# A nanobody interface on a very-long-chain (3R)-3-hydroxyacyl-CoA dehydratase

A largely helical surface that mixes aliphatic, aromatic and charged side chains poses two problems at once: a binder has to cover the nonpolar parts closely, and it has to compensate any polar group that it pulls away from water. The site examined here is such a surface, on the very-long-chain (3R)-3-hydroxyacyl-CoA dehydratase of Rhodosorus marinus. The binder is a nanobody (VHH). All structures and binding outcomes below come from computation, not from experiment.

Target sequence: MKLAKAYLFLYNTAVAIGWSFVLGNLIWGICTNDLWSTVEWSLKTSQTVAVLEVLHALLGVVRTNVFSTFVQVSSRIYILWVVADPFHYVVGKFLAFETMVLAWSLTEIPRYAYFAIGQVQKPPKWMTWLRYSSFIPLYPVGAASEAACLYAVLPLIKETRPYSIYMPNTLNFALDSYFTSICSLLVYIPGLPFMYSHMISQRAKYVKPAEPSSVSATKKVD

Starting nanobody: EVQLVESGGGLVQAGGSLRLSCAASGFTDELLAMYWYRQAPGKEREWVAAIPDDGRIHYADSVKGRFTISRDNSKNTVYLQMNSLKPEDTAVYYCNVVLLPSGLGFKMYWGQGTQVTVSS

Co-folded model of the target and the binder:
């Protein structure tokens, strides 16, 4: 209880700080025309540590849907490690990469700050509004940017097949990154309107009736 | 128009060496990466080696330690030094370049290929 709250406070604070570094490094990298090398480490650490949130949900430390958390974290991990990292010499020069990282950092800084403050006190009304309203412009920008990055590098993925599993086995099983990339991109088409509608519902639920009580729930938008 | 001129292929004995080259011309766009691929008869085209503009050279596991990729940016030319050749290296070798023509996307261009035959 108190140990878990202290852990979550430190976790959310540290990650909020990490995403603040991502934002600062993004701005610096754009200004110096050296974006990938400037933002790489802060982006990789801040986004990859989010895998712990799946564990938090699985162990019941945070009351949220494990499956929905896993899907959310996995999609960003895929974009970062399968799309951006292997092809950073191309992706790092895309406007879509800049807008993706901007949308991610502007979304995550208030989100982690909101949940960190929620471990020690009731968050201010403006933080609750920001937490549940920022997706309105940022989710379309972020998701479109993710899809654009993935779509743009599909020819390179087709030819290089990073992280593919071509294990010889009696079932002749193969799982390649080109196939999974096409599947992922196709999911974005129905997934965008579905998730946006879900977040609008969550905003209506939590902005008005849940402001005083949402702090104690430590609830995430799915 | 973008042109890729591949050369250096031919017949060689097992254990021998060949050096392939690919000169790219006909563009003013930023050259992001150069690649070598190969396609053996009856098989899918497979990636062999890559040399991006950041210098992070990559090799397929099947050729690591035997093949060396390099590039001469002044001539927009990529080379593939193939040593310790085996009969299974027999294939048509294709050059591929990645260009950034607009900053909003990239385009890949392929050469016609050069035949490499390794006899036992």

Residues are numbered sequentially along each chain, not by an antibody scheme. Each mutant is made from the best design so far, called the current lead, and compared with it.

## The three CDR loops

The starting nanobody has no reliable pose on the target, so its residues cannot be assigned contacts. The first mutant carries two CDR3 mutations, Phe106 to Ile and Met108 to Ile. Predicted binding is essentially unchanged. Exchanging a ring and a flexible thioether for two branched side chains leaves the pose unresolved, and the starting design remains the current lead.

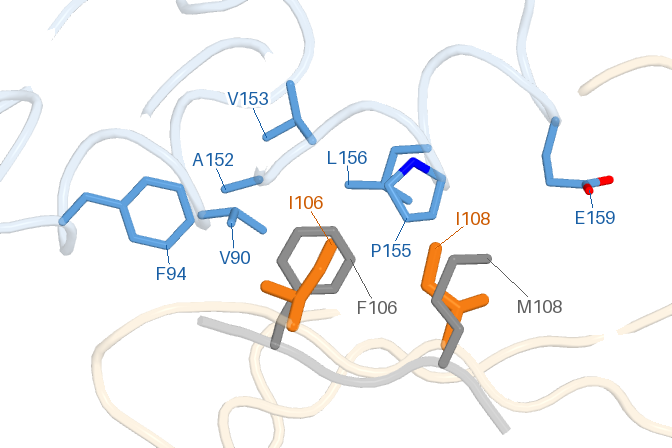
Binder Phe106 to Ile and Met108 to Ile, with old side chains in gray, new ones in orange and target residues, including Val90, Phe94, Pro155 and Leu156, in blue. Only one of the repeated predictions is pictured each time, with dashes for its possible hydrogen bonds; some don't hold up in repeat predictions, and the text doesn't count them.

In CDR2, Pro52 to Met replaces a rigid ring with a long, flexible side chain. This mutant underperforms in silico. Proline may help to hold the loop's shape, although there are no dependable contacts to support that explanation.

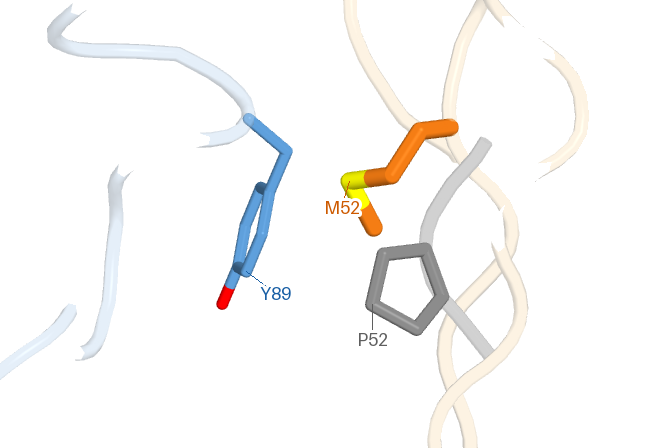
Binder Pro52 to Met, shown with target Tyr89.

Asp53 to Glu and Arg56 to Ser together lengthen one acidic CDR2 side chain and remove a positive charge. The pair is predicted to impair binding. Placement stays uncertain, and the effects of the two mutations cannot be separated.

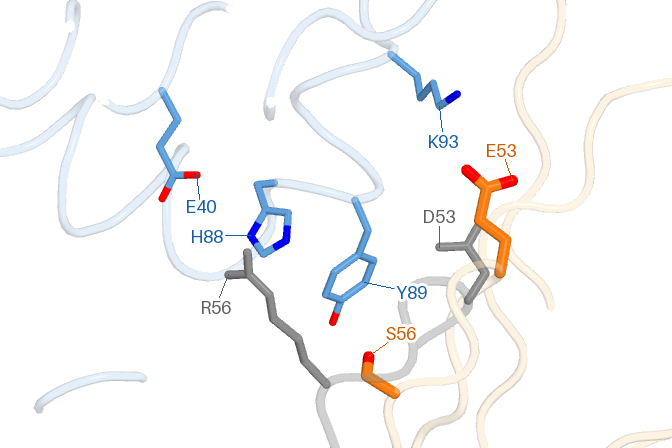
Binder Asp53 to Glu and Arg56 to Ser, with target Glu40, His88, Tyr89 and Lys93.

In CDR1, Leu32 to Tyr exchanges an aliphatic side chain for a larger phenol. The modelled interface deteriorates, and no clear pose emerges. Either the added bulk or the polar hydroxyl could be responsible.

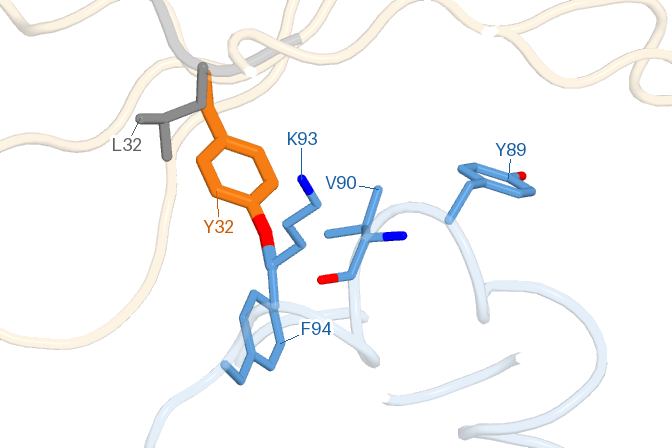
Binder Leu32 to Tyr with target Tyr89, Val90, Lys93 and Phe94, the old binder overlaid on the new pose.

Leu32 to Phe introduces the same ring without its hydroxyl. It also underperforms the current lead in silico, again without a settled pose. The hydroxyl alone is therefore unlikely to explain the tyrosine result.

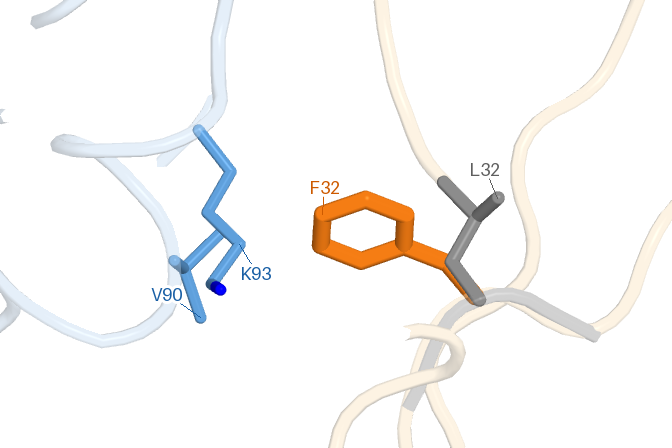
Binder Leu32 to Phe with target Val90 and Lys93, the old binder superimposed on the new pose.

Leu32 to Trp places the largest aromatic side chain at this position. The mutation is predicted to impair binding, and the pose remains ambiguous. The shared result of three aromatics suggests that position 32 tolerates large rings poorly.

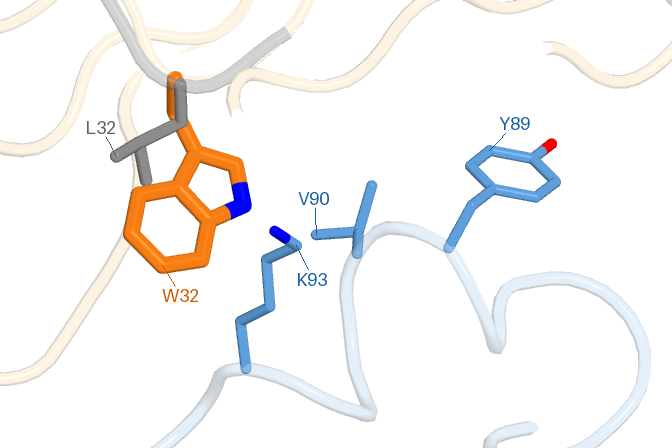
Binder Leu32 to Trp with target Tyr89, Val90 and Lys93, the old binder laid over the new pose.

Arg56 to Asn substitutes a short, neutral amide for the long cationic side chain in CDR2. The mutant underperforms in silico and has no defined placement. Because this is a single mutation, it suggests that the charge or reach of arginine is useful here. None of the mutations so far is carried forward.

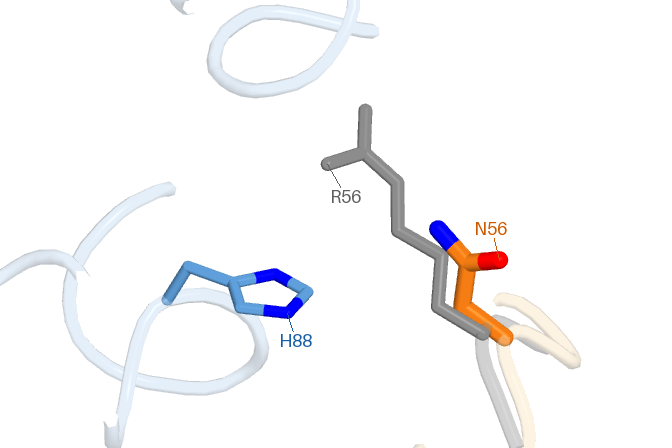
Binder Arg56 to Asn with target His88, the old binder overlaid on the new pose.

## The middle and end of CDR3

Gly103 to Arg puts a long, positively charged side chain at a CDR3 position that has none. The modelled interface improves greatly, and the nanobody now adopts a credible pose. Binder Arg103 forms a salt bridge with target Glu98 and lies against target Leu95, with which it also shares a backbone-to-backbone hydrogen bond. The guanidinium group suits the carboxylate, and the aliphatic stem suits the leucine. These contacts probably anchor the loop, perhaps helped by the loss of glycine's flexibility. This mutant becomes the current lead.

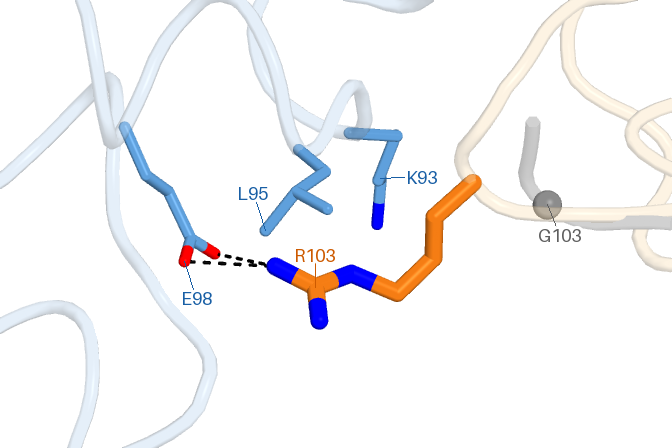
Binder Gly103 to Arg, shown with target Lys93, Leu95 and Glu98.

The next mutant combines Leu104 to Tyr with Met108 to Arg. In the current lead, binder Leu104 only grazes target Ala152, while Met108 rests on target Pro155 and Leu156. The mutant performs about as well as the lead in silico and is not retained. Tyr104 meets target Leu95, and Arg108 keeps the Leu156 contact while forming a salt bridge with target Glu159. Binder Tyr37, in the framework, gains a hydrogen bond to that glutamate, and binder Phe106 shifts from Pro155 to Ala152. Gains and losses appear to balance.

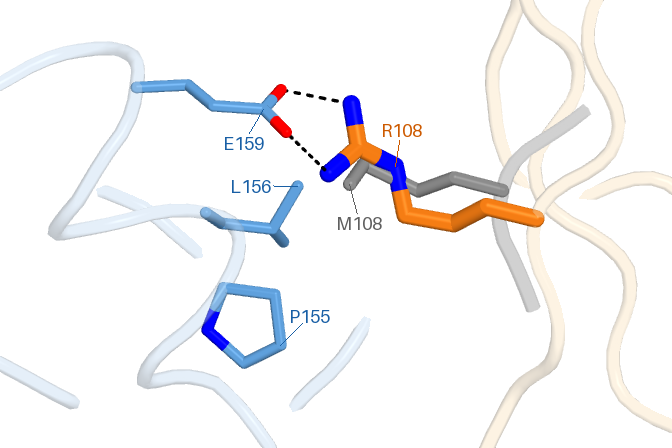
Binder Met108 to Arg in the double mutant, with target Pro155, Leu156 and Glu159.

Met108 to Arg is then made alone, again replacing the methionine that covers target Pro155 and Leu156. Predicted binding holds level, so the current lead keeps Met108. The salt bridge, the Tyr37 hydrogen bond and the shift of Phe106 all recur, while binder Tyr35 leaves target Leu156 and binder Leu100 leaves target Phe94. The new polar contacts plausibly do no more than repay the lost packing and the cost of desolvating the charges.

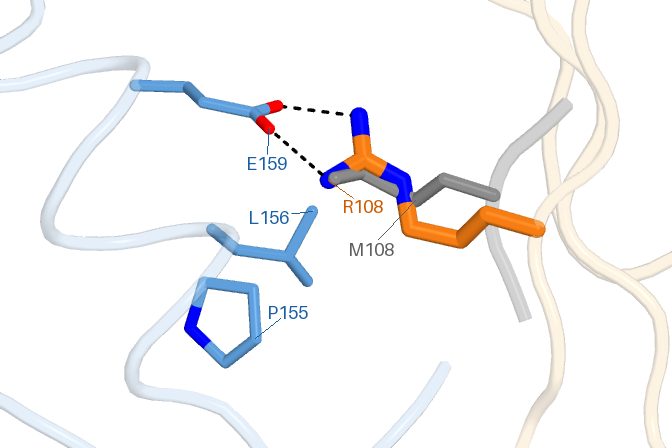
Binder Met108 to Arg alone, with target Pro155, Leu156 and Glu159.

## CDR2 and CDR3 along target His88 to Glu98

Asp54 to Leu and Arg103 to Met replace two charged binder residues with nonpolar ones. Asp54 hydrogen bonds to target His88, and Arg103 engages target Leu95 and Glu98. The modelled interface deteriorates sharply, to the point that the nanobody can no longer be placed reliably. Methionine cannot form the salt bridge, and its presence here coincides with an unresolved pose, as glycine's does. That points toward position 103, although the loss of Asp54 may also contribute. Both mutations are discarded.

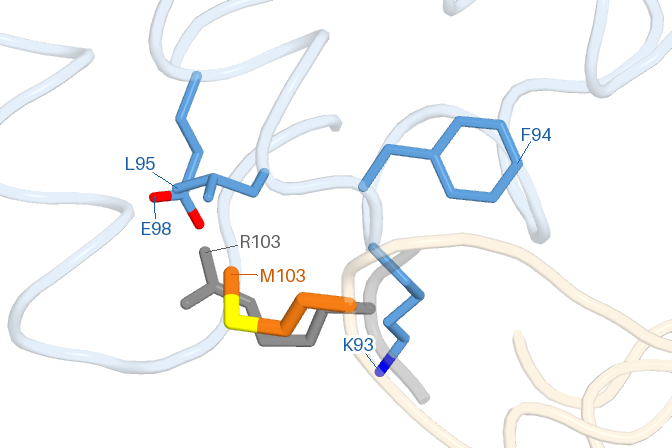
Binder Arg103 to Met, shown with target Lys93, Phe94, Leu95 and Glu98.

Arg56 to Pro in CDR2 is paired with Leu100 to Asn in CDR3. In the current lead, Arg56 hydrogen bonds to target His88, and Leu100 lies against target Lys93 and Phe94. The combination is predicted to impair binding and is dropped. Pro56 makes no persistent contact, and Asn100 merely brushes Lys93. Binder Leu104 gains packing against target Leu95, but binder Asp54 loses His88, Phe106 loses target Pro155, and framework Arg45 loses its salt bridge to target Glu159. Proline lacks arginine's reach and hydrogen bond donors, while asparagine is a poor substitute for a nonpolar surface, so either mutation could be at fault.

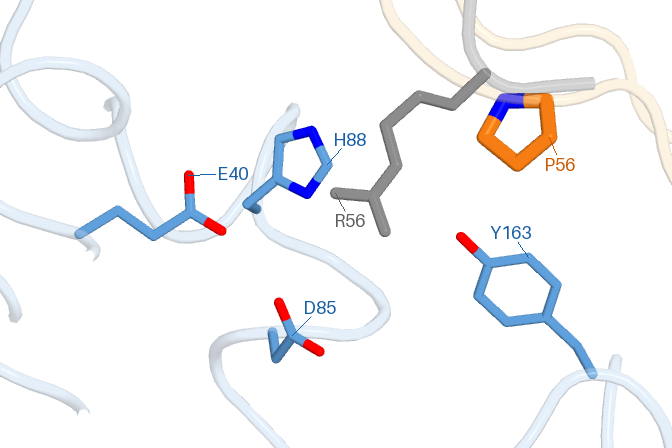
Binder Arg56 to Pro, shown with target Glu40, Asp85, His88 and Tyr163.

## The nonpolar patch around target Val90

Leu32 to Gly and Phe106 to Leu reduce two binder side chains that both contact target Val90. Phe106 also touches target Phe94, Val153, Pro155 and Leu156. This mutant outperforms the current lead in silico and replaces it. Gly32 makes only marginal contact with target Tyr89 and Val90, whereas Leu106 retains the phenylalanine's partners apart from Phe94. Binder Glu30 now lies against target Lys93, and binder Leu100 trades Phe94 for Val90. Less bulk may allow the loops to settle more favorably, which would fit the results for aromatics at position 32, but neither mutation can be credited alone.

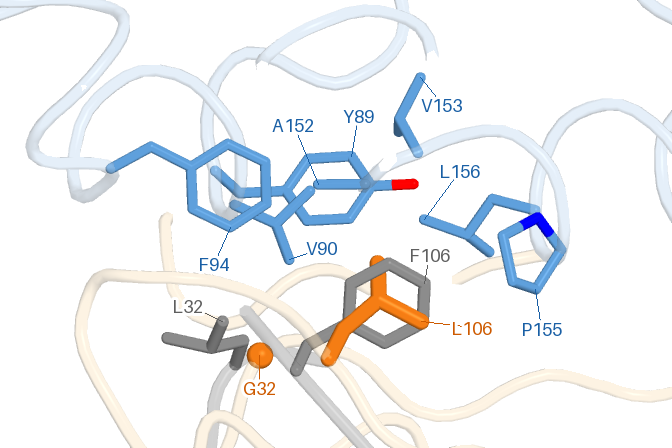
Binder Phe106 to Leu and Leu32 to Gly, with target residues including Tyr89, Val90, Phe94, Val153, Pro155 and Leu156.

Leu106 to Tyr puts a phenol where leucine contacts target Val90, Val153, Pro155 and Leu156. The modelled interface deteriorates, and Leu106 stays. Tyr106 keeps those partners, adds target Phe94 and Ala152, and hydrogen bonds to the backbone of Ala152 and Leu156. Meanwhile, binder Tyr35 moves its packing from Leu156 to target Tyr89. This richer set of contacts does not explain the outcome, although crowding or the cost of burying a hydroxyl might.

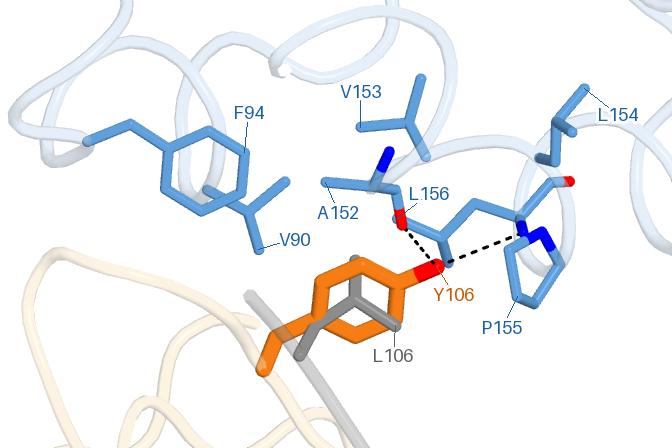
Binder Leu106 to Tyr, with target Val90, Phe94 and Ala152 through Leu156.

Another mutant combines Leu106 to Tyr with Arg56 to Lys. In the current lead, Leu106 occupies the nonpolar patch, while Arg56 forms a salt bridge with target Glu40 and leans on target His88. The mutant underperforms in silico and is not kept. Tyr106 repeats its hydrogen bonds to the target backbone, Lys56 finds no stable partner despite its positive charge, and binder Glu30 loses its packing against target Lys93. Lysine seems unable to reproduce arginine's contacts, but its own cost is unclear because Tyr106 is already unfavorable alone.

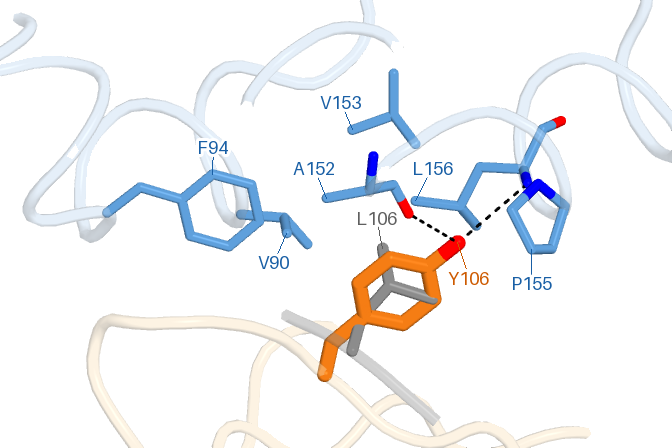
Binder Leu106 to Tyr in the double mutant, with target Val90, Phe94, Ala152, Val153, Pro155 and Leu156.

## The whole interface

The best design overall carries Leu32 to Gly, Gly103 to Arg and Phe106 to Leu. It far outperforms the starting nanobody in silico, and its interface is predicted with moderate confidence.

Final nanobody: EVQLVESGGGLVQAGGSLRLSCAASGFTDELGAMYWYRQAPGKEREWVAAIPDDGRIHYADSVKGRFTISRDNSKNTVYLQMNSLKPEDTAVYYCNVVLLPSRLGLKMYWGQGTQVTVSS

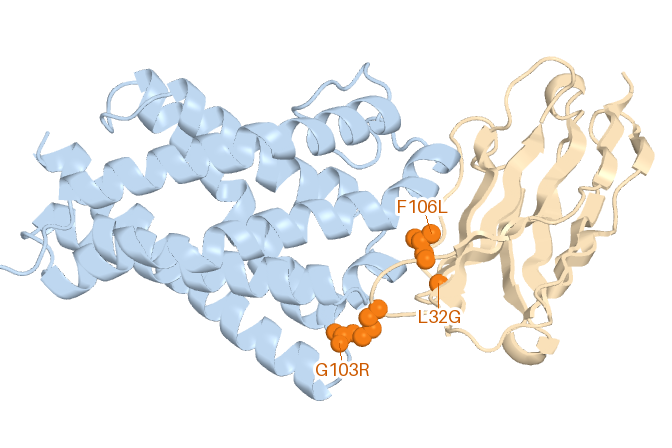
The final complex, with the target in pale blue, the binder in pale orange and side chains that differ from the start as orange spheres.

The predictions favor a binder that combines compact nonpolar packing with well-placed charges. The clearest preference is for arginine at binder position 103, paired with target Glu98 and lying along target Leu95. Aliphatic CDR3 side chains supply much of the packing: Leu100 against target Val90 and Lys93, and Leu106 against target Val90, Val153, Pro155 and Leu156. Leucine at 106 is favored in combination with glycine at 32, while position 108 accepts methionine or arginine about equally.

Around this core, the models favor keeping Arg56 beside target Glu40 and His88, and Pro52 against target Tyr89. Other modelled contacts are not tested individually. Binder Asp54 hydrogen bonds to His88, binder Glu30 and Asp53 pair with Lys93, and binder Tyr35 hydrogen bonds to Tyr89. The framework aromatics Tyr37, Trp47 and Trp110 cover target Glu159 and Thr160.

The predictions disfavor aromatics at binder position 32, tyrosine at 106, methionine at 52, and the tested mutants that give up Arg56 or Arg103. They also caution against judging a design by added contacts, since a new salt bridge to target Glu159 leaves predicted binding unchanged, and extra hydrogen bonds from position 106 accompany a decline.